# Fitting a nanobody to the side of a helical bundle

The target, a four helix bundle protein from unclassified Acidobacteriota, posed a problem of mixed chemistry. Its helices placed small nonpolar patches among charged side chains, so a binder had to cover the former while leaving the latter paired or in water.

Target sequence: MGEEAELLKARSMKFALDVCALIKQLPYEEPGPTVRRQLAKSSTSVAFNYRAACRGRSHAEYTAKIGVVAEESDETLGWLECIEAAKLISQTKLADLLQEAKELCAIFSASYGTARRKEGGNSR

Starting nanobody: ELQLVESGGGLVQAGGSLTVSCAASGRNSGVRILAWSRQAPGKERELVAGIFTDGSKFYADTVKGRFTISRDNAKNTLYLQMNSLKPEDTAMYYCAALKSDLRNYGIPTLYWGQGTQVTVSG

Predicted starting complex, target first:
């Protein structure tokens, strides 16, 4: 229970650090700097908002925070997909991190969905 | 099915050292983290150390500098070297594996071993 959250905190922080290392390989010319800035922001946002969600003192606070995590993980995945499509970084260097982004996005989307159901949601 | 079996626990004097091992068998594809957790009597289980597939490691503050996690991929074995042991390190030590992939809709599965007892006498 608490162990899964602790492991996921470690995993999301590792992911953010790996993204920050990867984006150093982006080209000096545009769109390199723009993608670099956006990915640094979104990937670190995933990690820090998940830590904040785990420290939340109410279900409503957790639900709000995990919703941000889900959104930012999807944005992070989207930017990595842009890197892939535009071939800004080689597939061999990108593949593992792209897979991790897909997995984290799925995990946080499911966590948000679960949190919304327990909150009672808007499904009347 | 992934199975985890710990060994190497025992009684050790304060200040001493001990290594616990965890043998992994079965399907290990998709393992993202191998970890050690511990549970002292009357306390909640706590994460002690972990290792990622690329070899990166992390430790709880309470053990940092004293414990070392490592892995032998050829033997599918995870280790925890514990130095400068204190009575408060007395606990059941559990091996854990976090497995996930997109085929399981991204939902992680946490596998546990049976535990090995470490007792540190003062």
């Amino acid at each position: 229970m608490g162990e899964e959250a602790e492991l996921l905190k470690a995993r999301s922080m590792k992911f953010a650090l790996d993204v920050c290392a990867l984006i150093k390989q982006l080209p000096y010319e545009e769109p390199g700097p723009t993608v670099r800035r956006q990915l640094a922001k979104s990937s670190t946002s995933v990690a820090f908002n998940y830590r904040a969600a785990c420290r939340g003192r109410s279900h409503a606070e957790y639900t709000a925070k995990i919703g941000v995590v889900a959104e930012e993980s999807d944005e992070t995945l989207g930017w990595l997909e842009c890197i892939e499509a535009a071939k800004l970084i080689s597939q061999t260097k990108l593949a593992d991190l792209l897979q991790e982004a897909k997995e984290l996005c799925a995990i946080f989307s499911a966590s948000y969905g679960t949190a919304r159901r327990k909150e009672g949601g808007n499904s009347r | 099915e992934l199975q985890l079996v710990e060994s190497g626990g025992g009684l050790v004097q304060a200040g001493g050292s001990l290594t616990v091992s965890c043998a992994a068998s079965g399907r290990n594809s998709g393992v993202r983290i191998l970890a050690w957790s511990r549970q002292a009597p009357g306390k909640e289980r706590e994460l002690v150390a972990g290792i990622f597939t690329d070899g990166s490691k992390f430790y709880a503050d309470t053990v940092k500098g004293r414990f070392t996690i490592s892995r032998d991929n050829a033997k599918n074995t995870l280790y925890l070297q514990m130095n400068s042991l204190k009575p408060e390190d007395t606990a059941m030590y559990y091996c854990a594996a976090l497995k996930s992939d997109l085929r399981n809709y991204g939902i992680p599965t946490l596998y546990w071993g049976q535990g090995t007892q470490v007792t540190v006498s003062g």

All structures and binding effects here were predicted by computation, not measured in experiments. Numbering runs sequentially along each chain rather than by an antibody scheme. Every mutation was in the binder, and each design was compared with its parent sequence, the best one so far.

## CDR3 across the helices

L102E with L110R left the binder's predicted hold on the target far looser. Binder Leu102 had rested against target Lys102 and Glu103, and binder Leu110 against target Glu4 and Leu7. No reliable complex emerged for the mutant. Placing an acid beside Glu103 or a charge beside Leu7 could each have been costly, but the two effects were not separated.

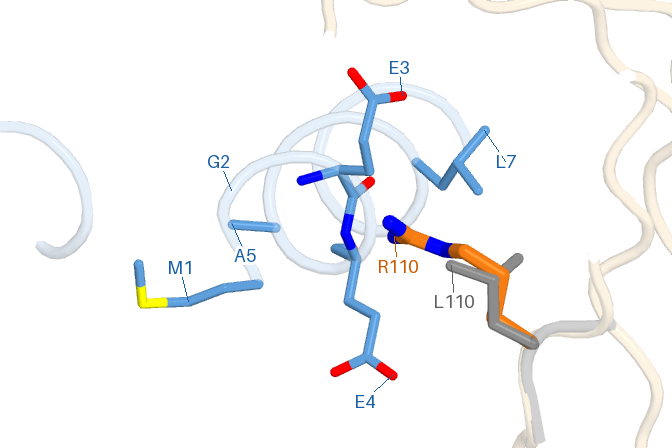
L110R is overlaid on the parent's pose near target Glu3, Glu4 and Leu7, with the old side chain gray, the new one orange and target residues blue. Here and below, any dashes link polar atoms that lie close in one sampled model; the description keeps to bonds found in a majority of the models.

G106A with P108R probably improved binding, by the prediction, and this design became the parent sequence. Binder Gly106 had grazed target Glu103, Ala106 and Ile107, and binder Pro108 had leaned on Ile107. Neither replacement made a lasting contact, although binder Arg32 now reached target Glu100. The benefit may therefore have been indirect, through the shape of the loop.

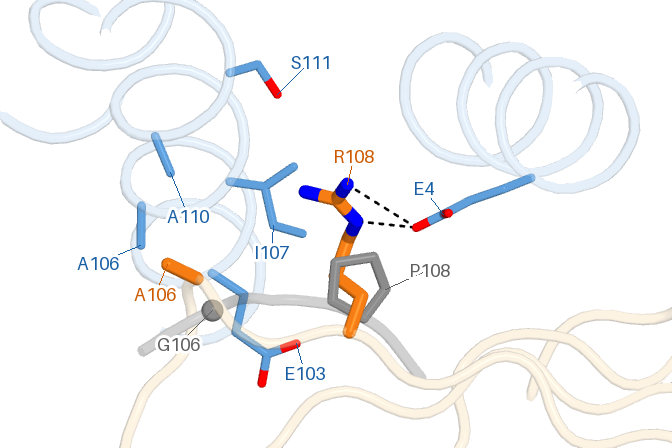
G106A and P108R are shown with target Glu4, Glu103, Ala106 and Ile107.

In mutant S100Q/Y105Q, predicted binding was greatly diminished. Binder Ser100 had hydrogen-bonded to target Arg11 and Glu103, whereas binder Tyr105 had no steady partner. The mutant could not be placed with confidence. Glutamine may have been too long for the serine's niche, though Y105Q could also have contributed.

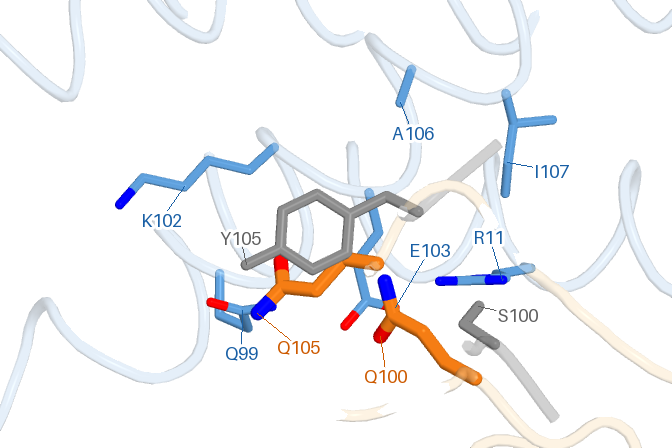
S100Q and Y105Q are overlaid on the parent's pose near target Arg11, Lys102 and Glu103.

## Around target Arg11, Lys14 and Glu103

R32L left the modelled hold far looser than that of the parent sequence. In CDR1, Arg32 had formed salt bridges with target Glu100 and Glu103 while lying against the like-charged target Arg11. With leucine, no dependable binding arrangement was found. The salt bridges apparently outweighed any repulsion between the arginines.

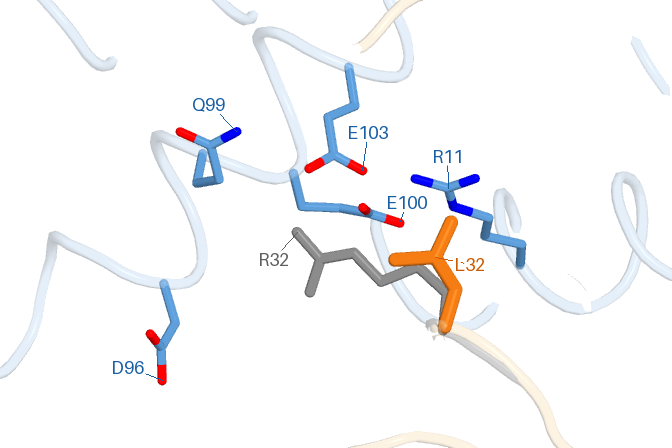
R32L is overlaid on the parent's pose near target Arg11, Glu100 and Glu103.

S56D with S100V was predicted to improve binding, and both mutations were carried forward. In CDR2, Ser56 had only brushed target Lys14; aspartate lay against it and formed a salt bridge, despite the nearby target Asp18. Binder Val100 gave up the serine's hydrogen bonds and scarcely reached target Arg11 and Glu103. Binder Arg45 and Leu110 also lost contact with target Glu3 and Glu4, respectively. The new salt bridge was a plausible source of the gain, but neither mutation was tested alone.

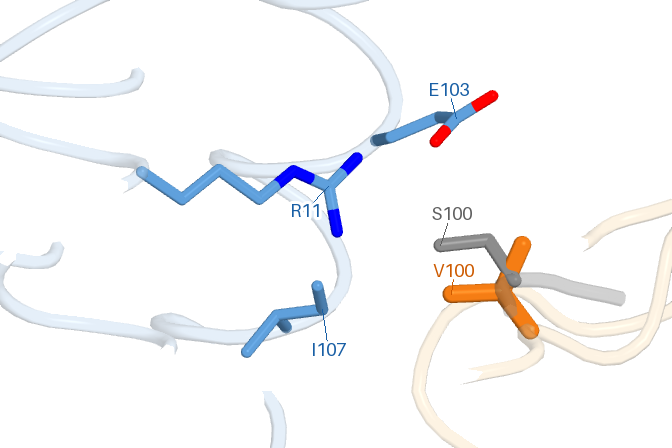
S100V is shown with target Arg11, Glu103 and Ile107.

In mutant Y105P, computed binding was enhanced, giving the next parent sequence. Where tyrosine had made no stable contact, proline sat against target Glu103. Binder Glu46 also gained a backbone hydrogen bond to target Glu3, and binder Leu110 a contact with target Leu7. Proline restricts the backbone, so it may have steadied CDR3 in a shape that fitted the helices.

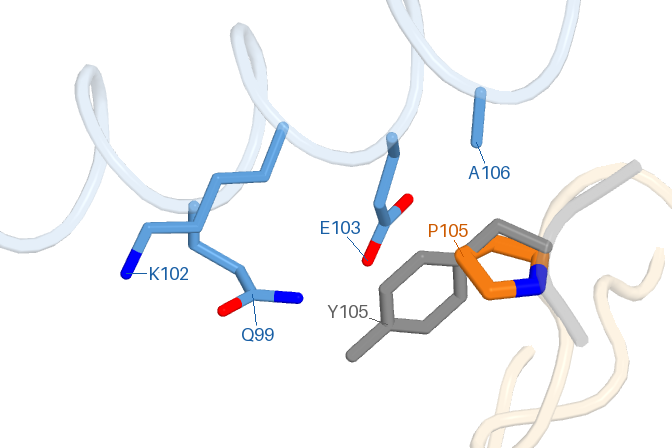
Y105P is shown with target Gln99, Lys102, Glu103 and Ala106.

## CDR2 along target Ala10 and Lys14

F52E with V100H left the predicted hold far looser. Binder Phe52 had covered target Ala10, Arg11 and Lys14, while binder Val100 had made only glancing contacts. The mutant had no trustworthy placement. An aromatic ring can lie on alanine and on the hydrocarbon stems of basic residues, a role glutamate presumably filled poorly. The bulkier histidine may have added to the cost.

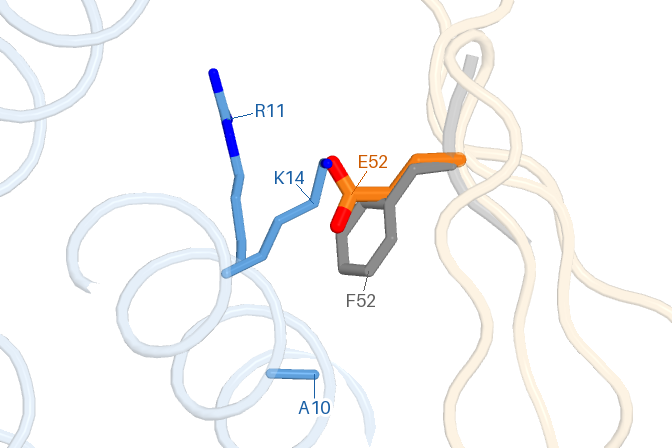
F52E is overlaid on the parent's pose near target Ala10, Arg11 and Lys14.

F58Y probably impaired binding, as modelled. Both rings rested on target Ala10, but with tyrosine, binder Glu46 and Leu47 lost their backbone hydrogen bonds to target Glu3. Accommodating the extra hydroxyl may have shifted the framework slightly, a cost that new contacts from binder Ile33 to target Arg11 and binder Asp54 to target Lys93 did not appear to repay.

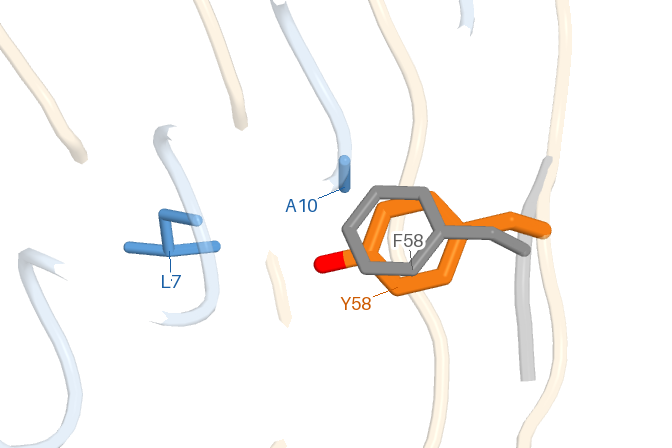
F58Y is shown with target Leu7 and Ala10.

In mutant D56Q/L110D, expected binding was sharply diminished, and no convincing complex was obtained. The first mutation removed the charge that had paired with target Lys14. The second put an acid where leucine had touched target Glu4 and Leu7, inviting repulsion and giving up nonpolar contact. Either could have explained the result.

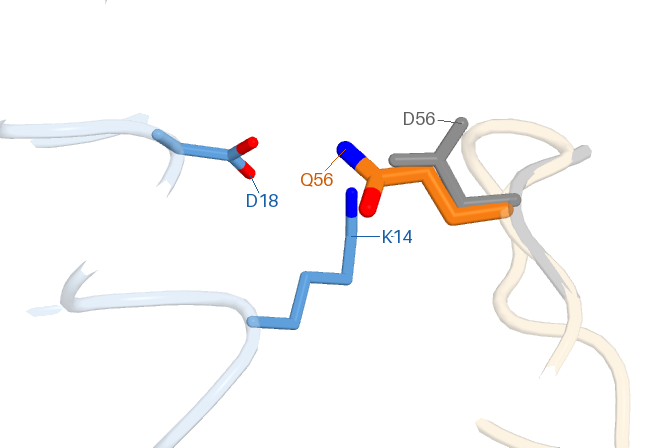
D56Q is overlaid on the parent's pose near target Lys14 and Asp18.

D54Y with D56G left the computed hold looser. Both binder aspartates had formed salt bridges with target Lys14. The new Tyr54 lay against that lysine and hydrogen-bonded to target Glu100, while Gly56 hardly reached the lysine. Binder Gly55 added a backbone hydrogen bond to Lys14. These neutral contacts seemed a poor exchange for charge pairing, even with the repulsion from target Asp18 removed.

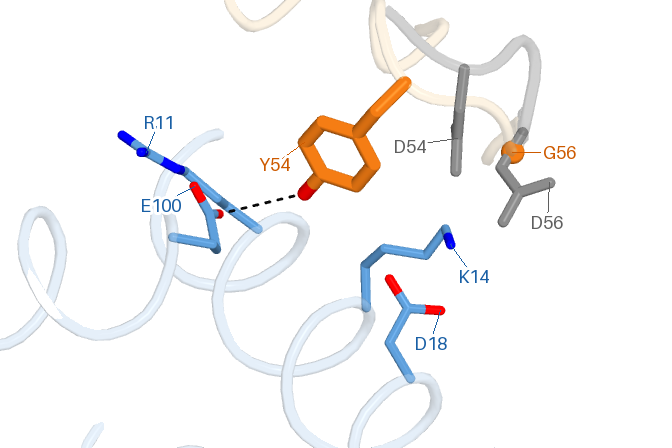
D54Y and D56G are shown with target Arg11, Lys14, Asp18 and Glu100.

## The helical face from target Glu3 to Lys14

L110H was predicted to impair binding. Histidine kept the leucine's contacts with target Glu4 and Leu7 and also reached target Glu3, but the backbone hydrogen bonds from binder Glu46 and Leu47 to Glu3 disappeared. The polar ring may have suited Leu7 less well and disturbed the seating of Glu3.

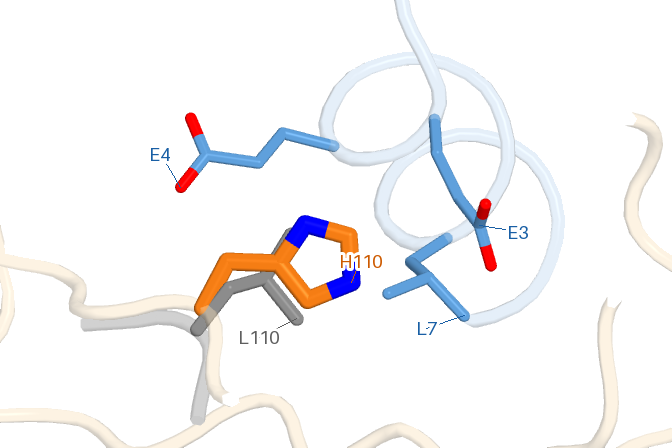
L110H is shown with target Glu3, Glu4 and Leu7.

In mutant L98D, predicted binding was enhanced, and this design became the parent sequence. Aspartate touched target Leu7 as leucine had, so the local contact did not explain the gain. Elsewhere, binder Arg108 gained a hydrogen bond to the backbone of target Glu4 and a contact with target Leu8, although it also approached the like-charged target Arg11. The aspartate may have acted by rearranging CDR3.

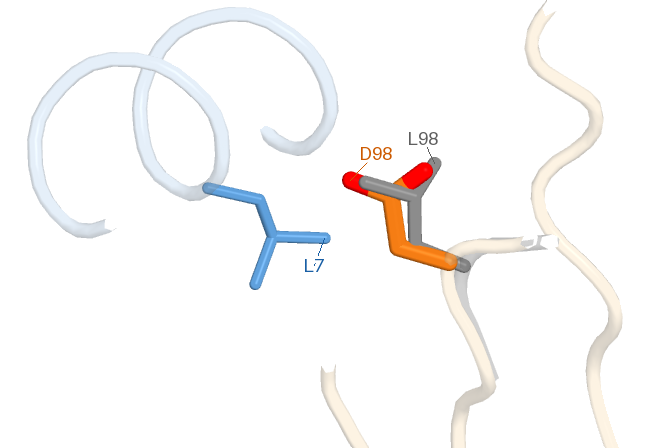
L98D is shown with target Leu7.

F52A left the modelled hold looser. Alanine still touched target Lys14 but lost the ring's contacts with target Ala10 and Arg11. Binder Ile33 picked up a contact with Arg11 without making up the difference. As a single mutation, this supported the inference that the ring's broad coverage mattered.

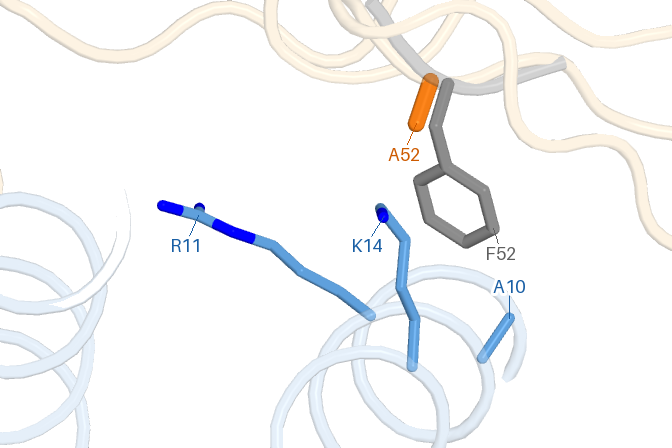
F52A is shown with target Ala10, Arg11 and Lys14.

R108I probably made no appreciable difference to predicted binding, so the parent sequence kept its arginine. Isoleucine retained the contact with target Ile107 and gave up those with target Leu8 and the Glu4 backbone. It also removed a positive charge near target Arg11, and these losses and that relief may have roughly cancelled.

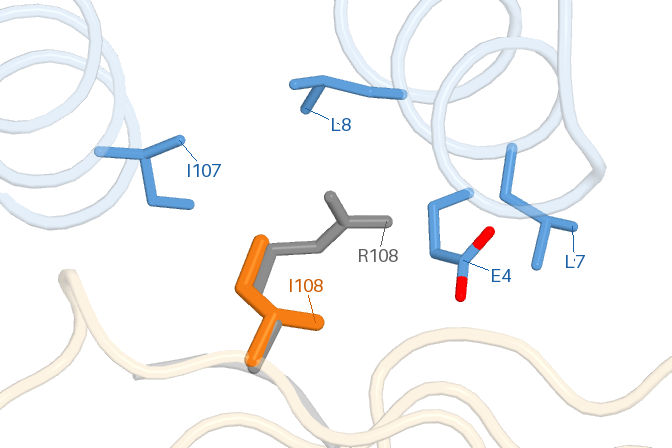
R108I is shown with target Glu4, Leu7, Leu8 and Ile107.

In mutant F58S/L110F, computed binding was diminished. Binder Ser58 no longer held the ring's contact with target Ala10. Binder Phe110 touched only target Glu4, whereas leucine had also reached Glu3 and Leu7. Both mutations thus gave up nonpolar contact, a likely cost that could not be divided between them.

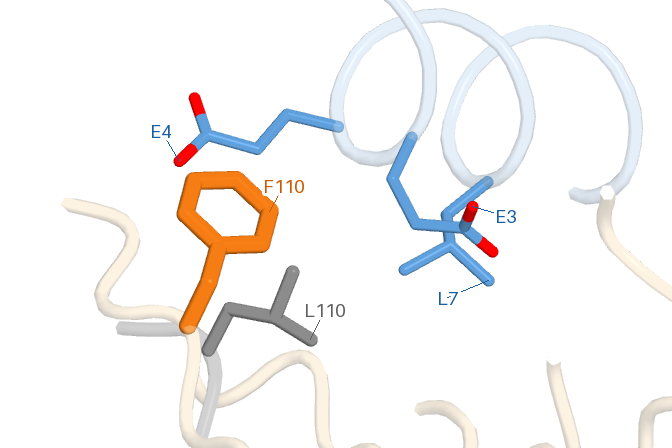
L110F is shown with target Glu3, Glu4 and Leu7.

F52E with D98I left the predicted hold far looser, with no reliable complex to inspect. The binder lost both the ring over target Ala10, Arg11 and Lys14 and the aspartate beside target Leu7. Both designs containing F52E fared very poorly, which cast suspicion on the glutamate, although each carried a second mutation.

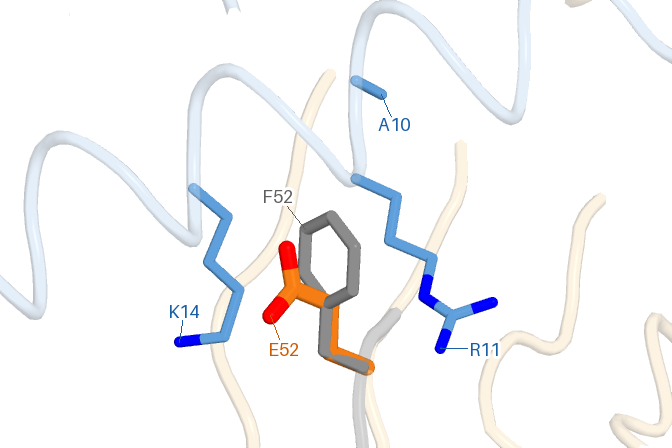
F52E is overlaid on the parent's pose beside target Ala10, Arg11 and Lys14.

## The interface as a whole

The best design combined S56D, L98D, S100V, Y105P, G106A and P108R. It ranked far above the starting nanobody in predicted binding, and its interface was modelled with confidence.

Final sequence: ELQLVESGGGLVQAGGSLTVSCAASGRNSGVRILAWSRQAPGKERELVAGIFTDGDKFYADTVKGRFTISRDNAKNTLYLQMNSLKPEDTAMYYCAADKVDLRNPAIRTLYWGQGTQVTVSG

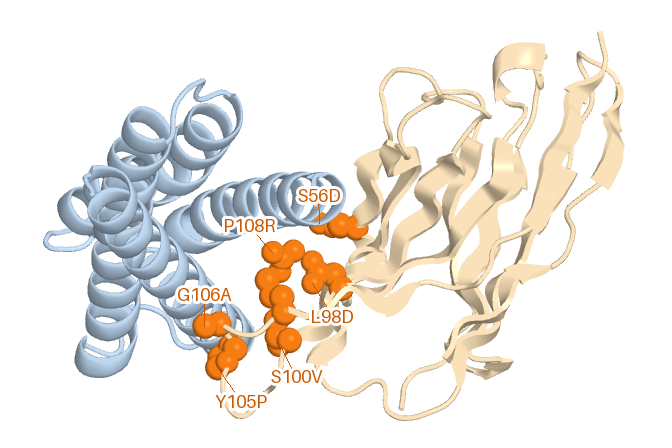
The final complex is shown with the target pale blue, the binder pale orange and the side chains that differ from the start as orange spheres.

The predictions favored nonpolar side chains over the target's exposed hydrocarbon: binder Phe52 across target Ala10, Arg11 and Lys14, binder Phe58 on Ala10, and binder Leu110 on target Leu7. Around these they favored complementary charges, with binder Arg32 paired to target Glu103 and binder Asp54 and Asp56 to Lys14. Framework residues Ser37, Arg45, Leu47 and Trp112 surrounded target Glu3, though none was varied.

In CDR3, the predictions favored Asp98 and Pro105, possibly for their effect on loop shape, and accepted either arginine or isoleucine at 108. Binder Val100 and Ala106 were supported only as members of pairs. The changes to avoid, on these predictions, were exchanging Arg32 for a nonpolar residue, shrinking Phe52, adding a hydroxyl to Phe58 and replacing Leu110 with histidine. Paired mutations also argued, less directly, against an acid at 52, a charge or phenylalanine at 110, long side chains at 100 and removal of the acids facing target Lys14.